# A minibinder for a bacterial DUF302 domain-containing protein

The starting design is a helical minibinder of 93 residues. It gathers around the hydrophobic N-terminal helix of its target, a bacterial DUF302 domain-containing protein. The binder's fifth helix also meets a target strand, and its fourth reaches the target's C-terminal region.

Target: MKKIILVCLLTLSVWAADSNVYKVSYNAGVDKVLGNILNKFKAEGLVVVWQLDILEEFKQKGLDKKFGENFNKAGLSAVKTIIVCNGKFGNDIINADSDMMAYCPVRVTLTEKDGVTTVLYVRPSAADKESKAYPSLVELEKKVTMSIEESMKVEK

Starting design: SKAEEAYLAELLRMGEKIAGGMSMAERKQLAENSLRIFYSMSEKEREETVRETLEGMSESKVQRVLALVKANEAAPISVEQFAQNFLNILRAN

This is the structural model for those sequences.
Amino acid sequence: MKKIILVCLLTLSVWAADSNVYKVSYNAGVDKVLGNILNKFKAEGLVVVWQLDILEEFKQKGLDKKFGENFNKAGLSAVKTIIVCNGKFGNDIINADSDMMAYCPVRVTLTEKDGVTTVLYVRPSAADKESKAYPSLVELEKKVTMSIEESMKVEK
Amino acid sequence: SKAEEAYLAELLRMGEKIAGGMSMAERKQLAENSLRIFYSMSEKEREETVRETLEGMSESKVQRVLALVKANEAAPISVEQFAQNFLNILRAN
């Protein structure tokens, strides 16, 4: 009967992200979450080859003034994207089904609102299950997901 | 695994049986009350509740949910965000 307590949380499933998009939230600022993720990715052999501060780029280009009240209506305080590679997974995917490189490298986006950071990326497992690269895409996804979660573990 | 997918489908079906006909506002209140009750439990009782709920799931998923519970105790997020994080773990490959 204790099971019902947590099952009640699943009644909110209509607010869940599309199954093709990984989405998790942490009550921490974007710079802390990003720093934790970058350290864990480095430790796990996930190479970050590019970082983009999307919201800052928009402001530098004057889009906040151009759009006025229509700028950033979601009220995000940050939008940052990192491009994440791993040579072994990349080579495995190329060799098995090179069209699946559409899912590699992984683009992980962090948004911040009200002091809460949300981590988002398109899941490689959204790919065609009949592809010969599908097992490698699933393993890549597992490694990225577990690295994000382990980066945010509370240690005591 | 296909067994864990079937188990998750059963949990979701139980949820709809409980909340069928509720508005989203009512579902949010139900979830908020349930989370409040859960955190009123001792740490031991919380772990027992997680293990009972995930009895059809791997130990890896149990440990991930326990980590989520601990992180949310330390730095709470909204019930919607908690539910999203929870569902992510349950539906993982």
């Amino acid at each position: 009967m204790k099971k019902i307590i947590l099952v009640c949380l699943l009644t909110l499933s209509v607010w869940a992200a599309d199954s093709n998009v990984y989405k998790v939230s942490y009550n921490a600022g974007v710079d802390k979450v990003l720093g934790n993720i970058l350290n864990k990715f480095k430790a796990e052999g996930l190479v970050v080859v590019w970082q983009l501060d999307i919201l800052e780029e928009f402001k530098q280009k004057g889009l906040d003034k151009k759009f006025g009240e229509n700028f950033n209506k979601a009220g995000l305080s940050a939008v940052k994207t990192i491009i994440v590679c791993n040579g072994k997974f990349g080579n495995d995917i190329i060799n098995a089904d090179s069209d699946m490189m559409a899912y590699c490298p992984v683009r992980v986006t962090l948004t911040e609102k009200d002091g809460v950071t949300t981590v988002l990326y398109v899941r490689p497992s959204a790919a065609d299950k009949e592809s010969k690269a599908y097992p490698s895409l699933v393993e890549l996804e597992k490694k990225v997901t577990m690295s994000i979660e382990e980066s945010m573990k509370v240690e005591k | 695994s296909k067994a864990e997918e079937a188990y998750l489908a059963e949990l979701l079906r139980m949820g709809e049986k409980i909340a069928g006909g509720m508005s989203m506002a009512e579902r949010k209140q139900l979830a908020e009350n349930s989370l409040r009750i859960f955190y009123s439990m001792s740490e031991k009782e919380r772990e027992e509740t997680v293990r009972e709920t995930l009895e059809g799931m791997s130990e890896s998923k149990v440990q991930r949910v326990l980590a989520l519970v601990k992180a949310n105790e330390a730095a709470p997020i909204s019930v919607e965000q908690f539910a999203q994080n929870f569902l992510n773990i349950l539906r993982a490959n």

All structures and changes in binding here are computed, not measured. Each round makes substitutions in the parent, the best design so far, and they carry forward only if the variant replaces it.

## Round 1

Binder Ala31, in helix 2, rests against target Leu9 and Leu12, while binder Asn88, in helix 5, contacts target Tyr22. Statement: alanine 31 to phenylalanine with asparagine 88 to aspartate would impair recognition. True?

Result: True, predicted recognition falls sharply, and no reliable complex emerges. The ring may crowd the leucines or the new charge may be unwelcome, but the pair cannot be separated.

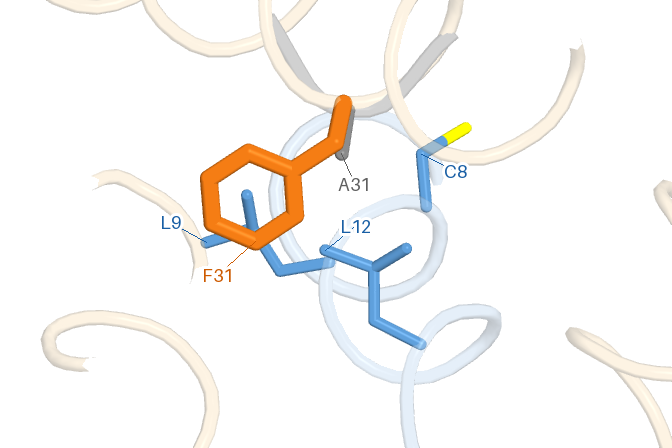
Alanine 31 to phenylalanine, overlaid on the parent's pose, with the old side chain gray, the new one orange and target Cys8, Leu9 and Leu12 blue. These views use one predicted model apiece and draw its polar contacts as dashes; only those that persist from model to model count as bonds in the text.

## Round 2

Binder Arg64, in helix 4, lies against target Met146 and forms a salt bridge with Glu149. Should we expect arginine 64 to lysine to improve the binder?

Result: No, expect a steep decline. Lysine keeps the charge but makes no lasting target contact, suggesting that arginine's reach and broad guanidinium group matter.

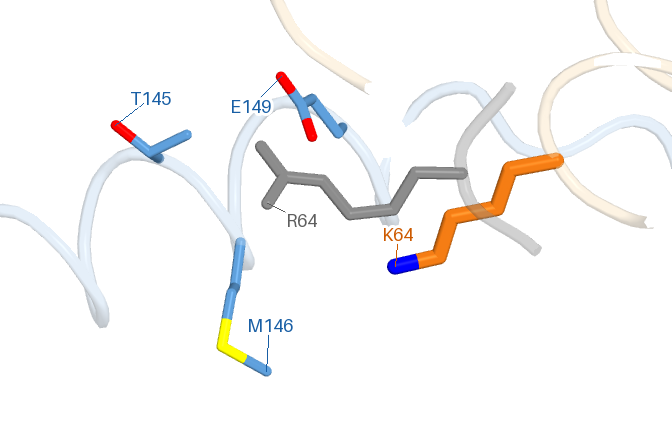
Arginine 64 to lysine, with target Thr145, Met146 and Glu149.

## Round 3

Binder Met41, in a loop, only grazes target Ile5. Does methionine 41 to serine damage the interface?

Result: Yes, predicted binding suffers badly, and the binder cannot be placed with confidence. So faint a contact does not explain this; methionine may support the binder's own fold.

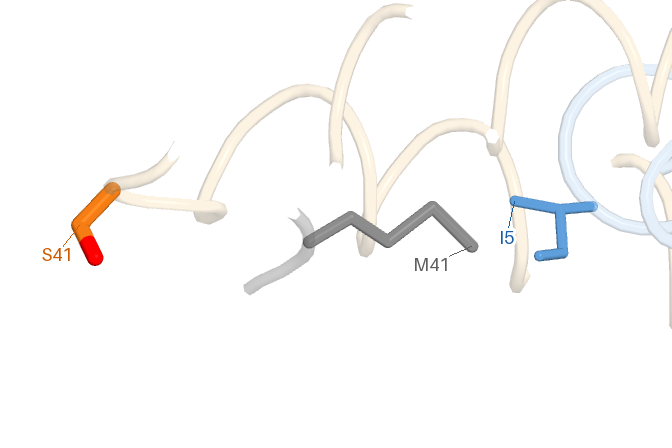
Methionine 41 to serine, overlaid on the parent's pose, with target Ile5.

## Round 4

Binder Gly15, in helix 1, brushes target Val7 and Thr11. The backbone of binder Pro76, in a loop, hydrogen-bonds to target Asn27. Would glycine 15 to lysine with proline 76 to tryptophan strengthen the grip?

Result: No, the predicted grip is far weaker, with no dependable pose. Lysine may lack room, or the loop may need proline's rigidity.

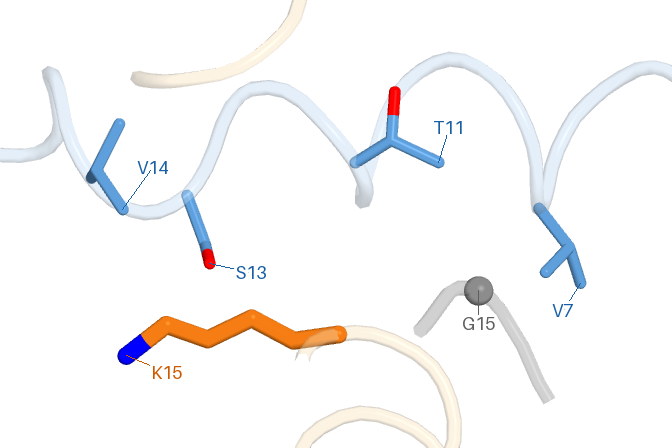
Glycine 15 to lysine, overlaid on the parent's pose, with target Val7, Thr11, Ser13 and Val14.

## Round 5

Binder Ala75, in that same loop, touches target Asn27. With alanine 75 to asparagine, does the variant bind less well than the parent?

Result: Yes, less well in the prediction. Asparagine still touches Asn27 but adds no hydrogen bond, and contacts with target Val14 and Trp15 disappear elsewhere. The larger polar group may shift the binder without compensation.

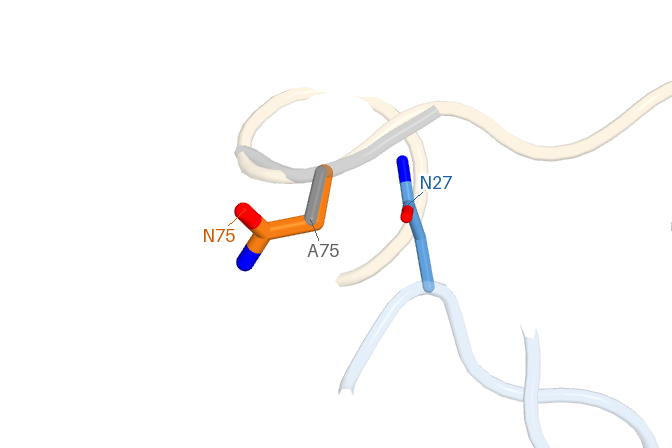
Alanine 75 to asparagine, with target Asn27.

## Round 6

Binder Ile18, in helix 1, contacts target Ile4. Binder Gln84, in helix 5, meets target Ala16, Ala17 and Lys23 and hydrogen-bonds to the Ala17 backbone. With isoleucine 18 to methionine and glutamine 84 to isoleucine, does the binder become less sticky?

Result: No, it is predicted to become stickier, and this variant becomes the parent. Met18 reaches target Cys8 as well as Ile4. Ile84 gives up the hydrogen bond and lies against target Ser13, Trp15 and Lys23. Both plausibly suit this greasy helix, though neither can be credited alone.

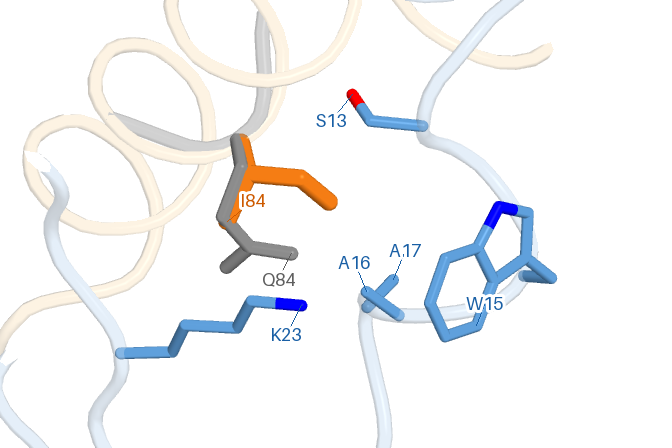
Glutamine 84 to isoleucine, with target Ser13, Trp15, Ala16, Ala17 and Lys23.

## Round 7

Binder Arg91, in helix 5, hydrogen-bonds to the backbone of target Ala16, Ala17, Ser19 and Val21, close to the like charge of target Arg123. Statement: arginine 91 to glutamate would impair recognition. True?

Result: True, predicted recognition is severely impaired, leaving no trustworthy pose. Glutamate might attract Arg123, but it cannot donate hydrogen bonds to backbone carbonyls, which probably matters more.

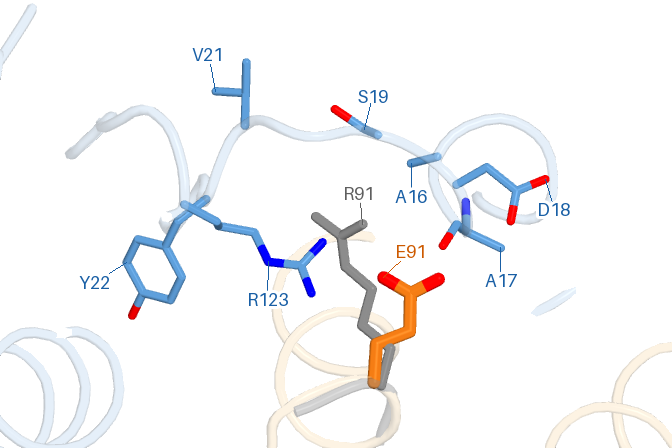
Arginine 91 to glutamate, overlaid on the parent's pose, with target Ala16, Ala17, Ser19, Val21 and Arg123.

## Round 8

Binder Ala67, in helix 4, sits against target Lys153. If we introduce alanine 67 to glutamate, should we expect improvement?

Result: No, expect a decline. Glutamate keeps that contact and hydrogen-bonds to the target's Val154 backbone, but binder Arg91 loses its bond to target Val21. A local gain may be unsettling the fit elsewhere.

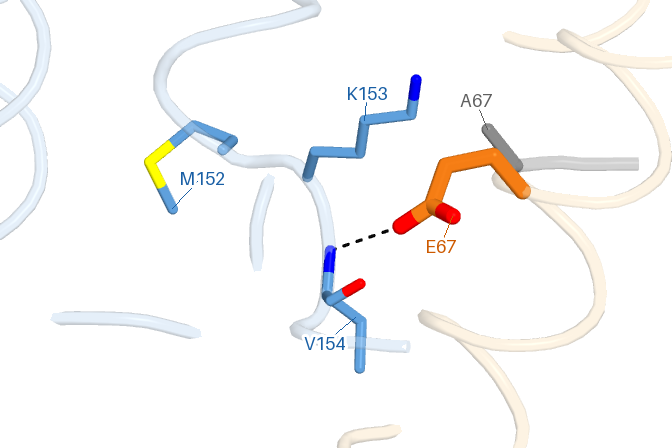
Alanine 67 to glutamate, with target Met152, Lys153 and Val154.

## Round 9

Binder Arg91 holds the target backbone where the N-terminal helix ends, beside target Arg123. Does arginine 91 to methionine damage the interface?

Result: Yes, predicted binding suffers greatly, with no credible placement. Methionine is long and uncharged, yet fares as poorly as glutamate. Their shared inability to donate side-chain hydrogen bonds is the likely cause.

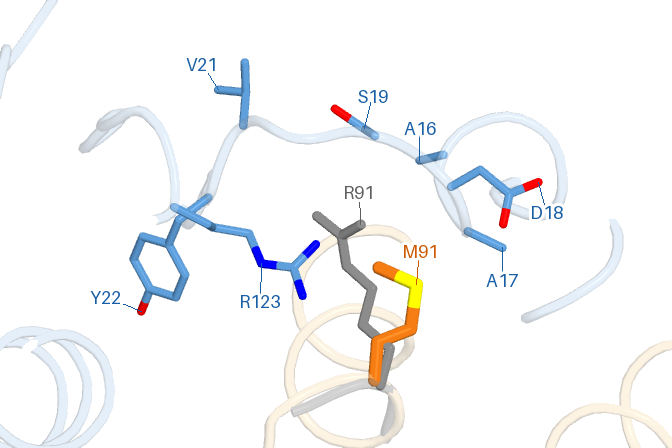
Arginine 91 to methionine, overlaid on the parent's pose, with target Ala16, Ala17, Ser19, Val21 and Arg123.

## Round 10

Binder Leu12, in helix 1, contacts target Leu10 and Val14, and binder Ala31 contacts target Leu9 and Leu12. Would leucine 12 to tryptophan with alanine 31 to methionine strengthen the grip?

Result: No, the modelled grip weakens greatly. Met31 keeps both leucine contacts, but the binder's Trp12 retains only Val14, and binder Val79 leaves target Leu12. Added bulk at either position may distort the groove.

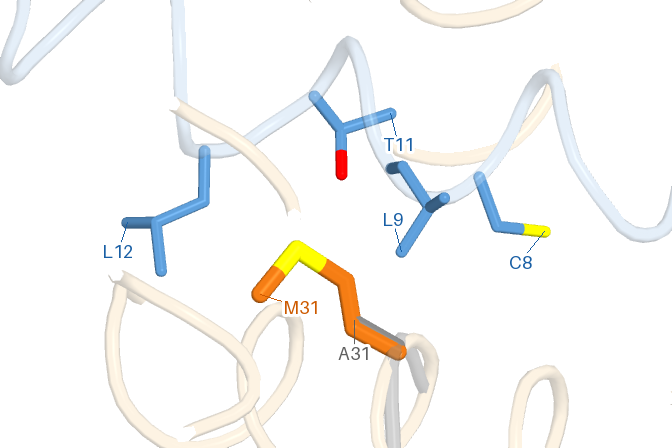
Alanine 31 to methionine, with target Cys8, Leu9, Thr11 and Leu12.

## Round 11

In this parent, binder Asn88 hydrogen-bonds to the backbone of target Lys23, in the strand. Does the asparagine 88 to glutamine variant bind less well?

Result: Yes, far less well by prediction, and its position becomes uncertain. The amide is unchanged, so the extra methylene probably spoils a close fit.

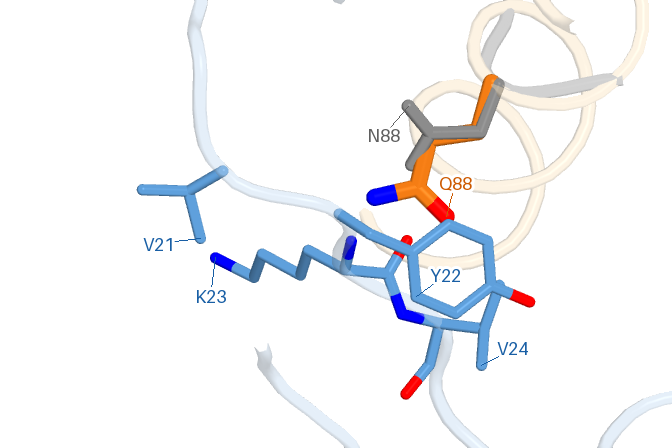
Asparagine 88 to glutamine, overlaid on the parent's pose, with target Val21, Tyr22, Lys23 and Val24.

## Round 12

Binder Ala19, in helix 1, touches target Thr11, and binder Glu43, in helix 3, forms a salt bridge with target Lys156. With alanine 19 to serine and glutamate 43 to glutamine, is the binder less sticky?

Result: Yes, predicted stickiness drops steeply, and no convincing complex forms. Either the lost charge pairing or a hydroxyl at a nonpolar contact could be responsible.

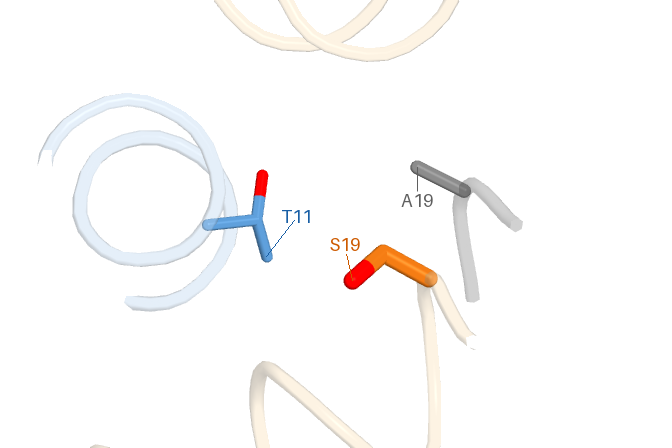
Alanine 19 to serine, with target Thr11.

## Round 13

Binder Leu12 lies against target Leu10 and Val14. Statement: leucine 12 to tyrosine would impair recognition. True?

Result: True, predicted recognition is impaired. Tyrosine keeps both contacts, but binder Ala83 and Ile84 lose hold of target Ser13. Its polar tip may sit poorly in these hydrophobic surroundings.

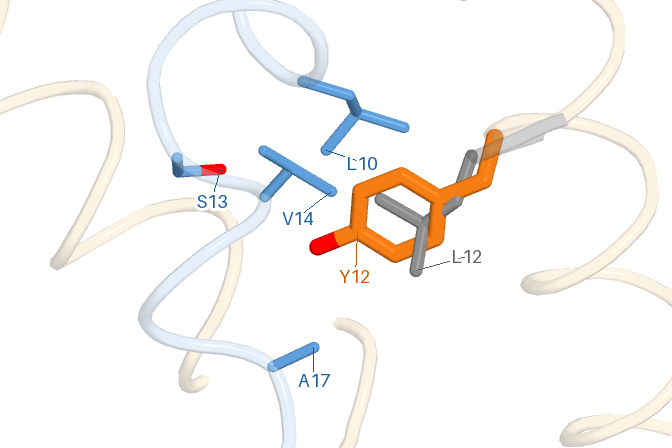
Leucine 12 to tyrosine, with target Leu10, Ser13, Val14 and Ala17.

## Round 14

Binder Glu45, in helix 3, skims target Lys2, while binder Leu12 meets target Leu10 and Val14. Should we expect improvement from leucine 12 to tyrosine together with glutamate 45 to aspartate?

Result: No, expect a large decline. Asp45 forms a salt bridge with Lys2, yet Tyr12 keeps only Leu10 and binder Leu87 loses that same target residue. Compared with tyrosine alone, aspartate seems to deepen the loss, perhaps by pulling the target helix out of position.

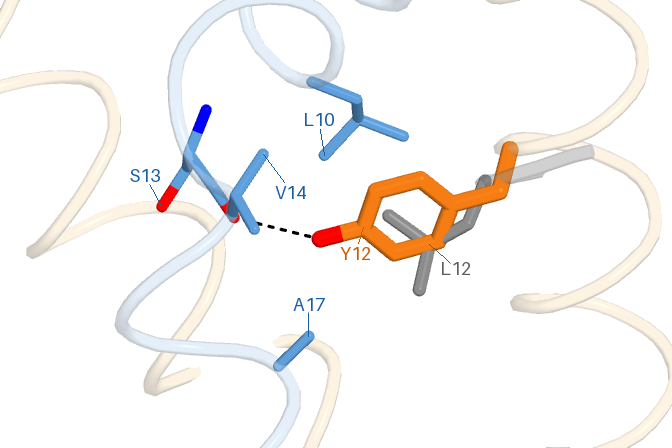
Leucine 12 to tyrosine in the double variant, with target Leu10, Ser13, Val14 and Ala17.

## Round 15

Binder Phe38, in helix 2, covers target Ile5 and Leu6. Does phenylalanine 38 to valine damage the interface?

Result: No, predicted binding holds, and the parent stays. Valine hardly reaches either residue, but binder Ile37 now contacts Ile5 and binder Ser34 hydrogen-bonds to its backbone, which may compensate.

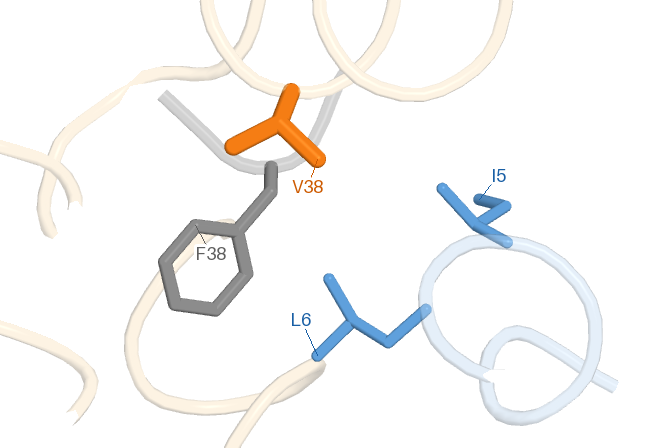
Phenylalanine 38 to valine, with target Ile5 and Leu6.

## Round 16

Binder Leu87, in helix 5, nestles against target Leu10, Ser13, Ala16 and Ala17. Would leucine 87 to isoleucine strengthen the grip?

Result: Yes, predicted binding strengthens, and this variant becomes the parent. Isoleucine has the same neighbors, so its contacts alone do not explain the gain. Its branching may adjust the fit, since binder Asn88 now hydrogen-bonds to target Arg123.

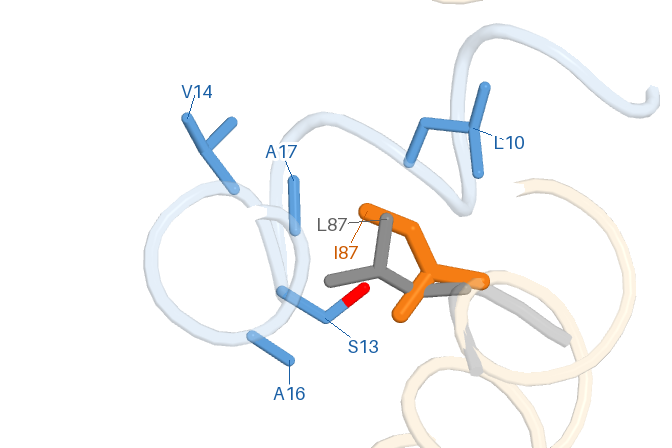
Leucine 87 to isoleucine, with target Leu10, Ser13, Val14, Ala16 and Ala17.

## Round 17

Binder Glu16, in helix 1, makes glancing contact with target Val14. Does the glutamate 16 to lysine variant bind less well than the parent?

Result: Yes, it is predicted to bind less well. Lysine settles against Val14, but binder Leu11 and Leu12 both lose target Leu10, suggesting that helix 1 slips.

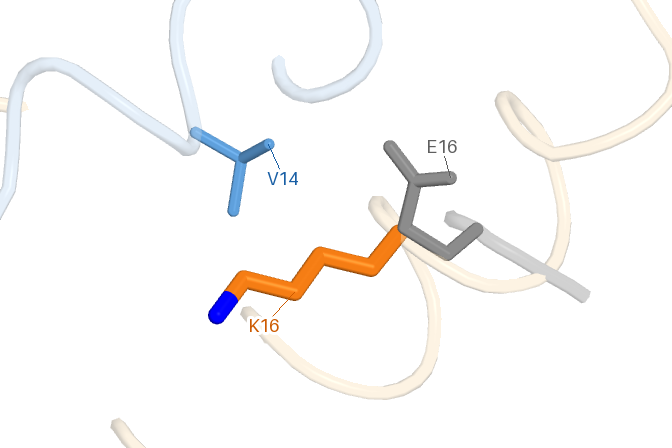
Glutamate 16 to lysine, with target Val14.

## Round 18

Binder Leu12 now contacts only target Leu10. With leucine 12 to phenylalanine, does the binder become less sticky?

Result: No, it is about equally sticky in the prediction, and the parent stays. The ring adds target Val14 and Ala17, while binder Leu90 loses target Leu10. Ring size seems tolerable, which points to tyrosine's hydroxyl as the earlier problem, although the parents differ.

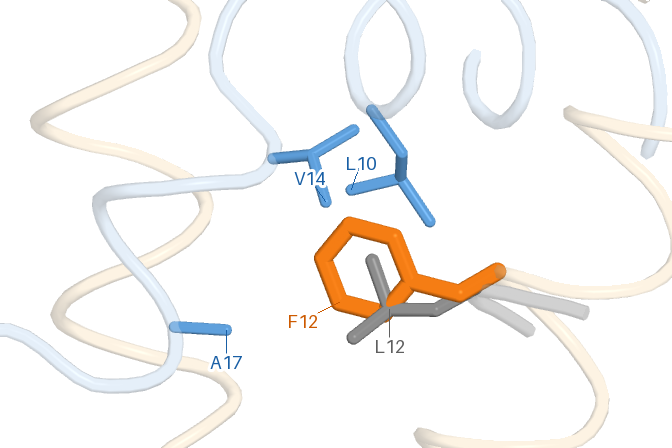
Leucine 12 to phenylalanine, with target Leu10, Val14 and Ala17.

## The best design

The best design comes from round 16 and carries isoleucine 18 to methionine, glutamine 84 to isoleucine and leucine 87 to isoleucine. It is predicted to bind far better than the start, with a confidently modelled interface.

Final sequence: SKAEEAYLAELLRMGEKMAGGMSMAERKQLAENSLRIFYSMSEKEREETVRETLEGMSESKVQRVLALVKANEAAPISVEQFAINFINILRAN

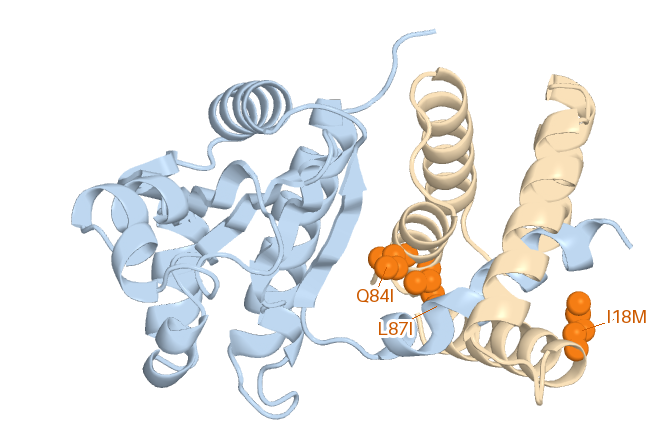
The whole final complex, with the target pale blue, the binder pale orange and the substituted side chains as orange spheres.

## What this target wants

The predictions favor a close-fitting hydrophobic groove around the target's N-terminal helix. In the binder, that means isoleucine at 87, leucine or phenylalanine at 12, and Met18 with Ile84, tested only together. Position 38 tolerates valine. Small residues at 15, 19 and 31 are the cautious choice, though each was changed only as part of a pair.

Around the groove, the predictions favor specific polar side chains: binder Arg91 for the target backbone at Ala16 to Ser19, Arg64 for target Met146 and Glu149, and the short amide of Asn88. They also favor retaining binder Glu16, Met41, Ala67 and Ala75.

They disfavor tyrosine at binder position 12, removing the hydrogen-bond donors at 91, and even conservative swaps at 64 and 88. A new salt bridge or hydrogen bond is no assurance of better predicted binding when existing contacts loosen elsewhere.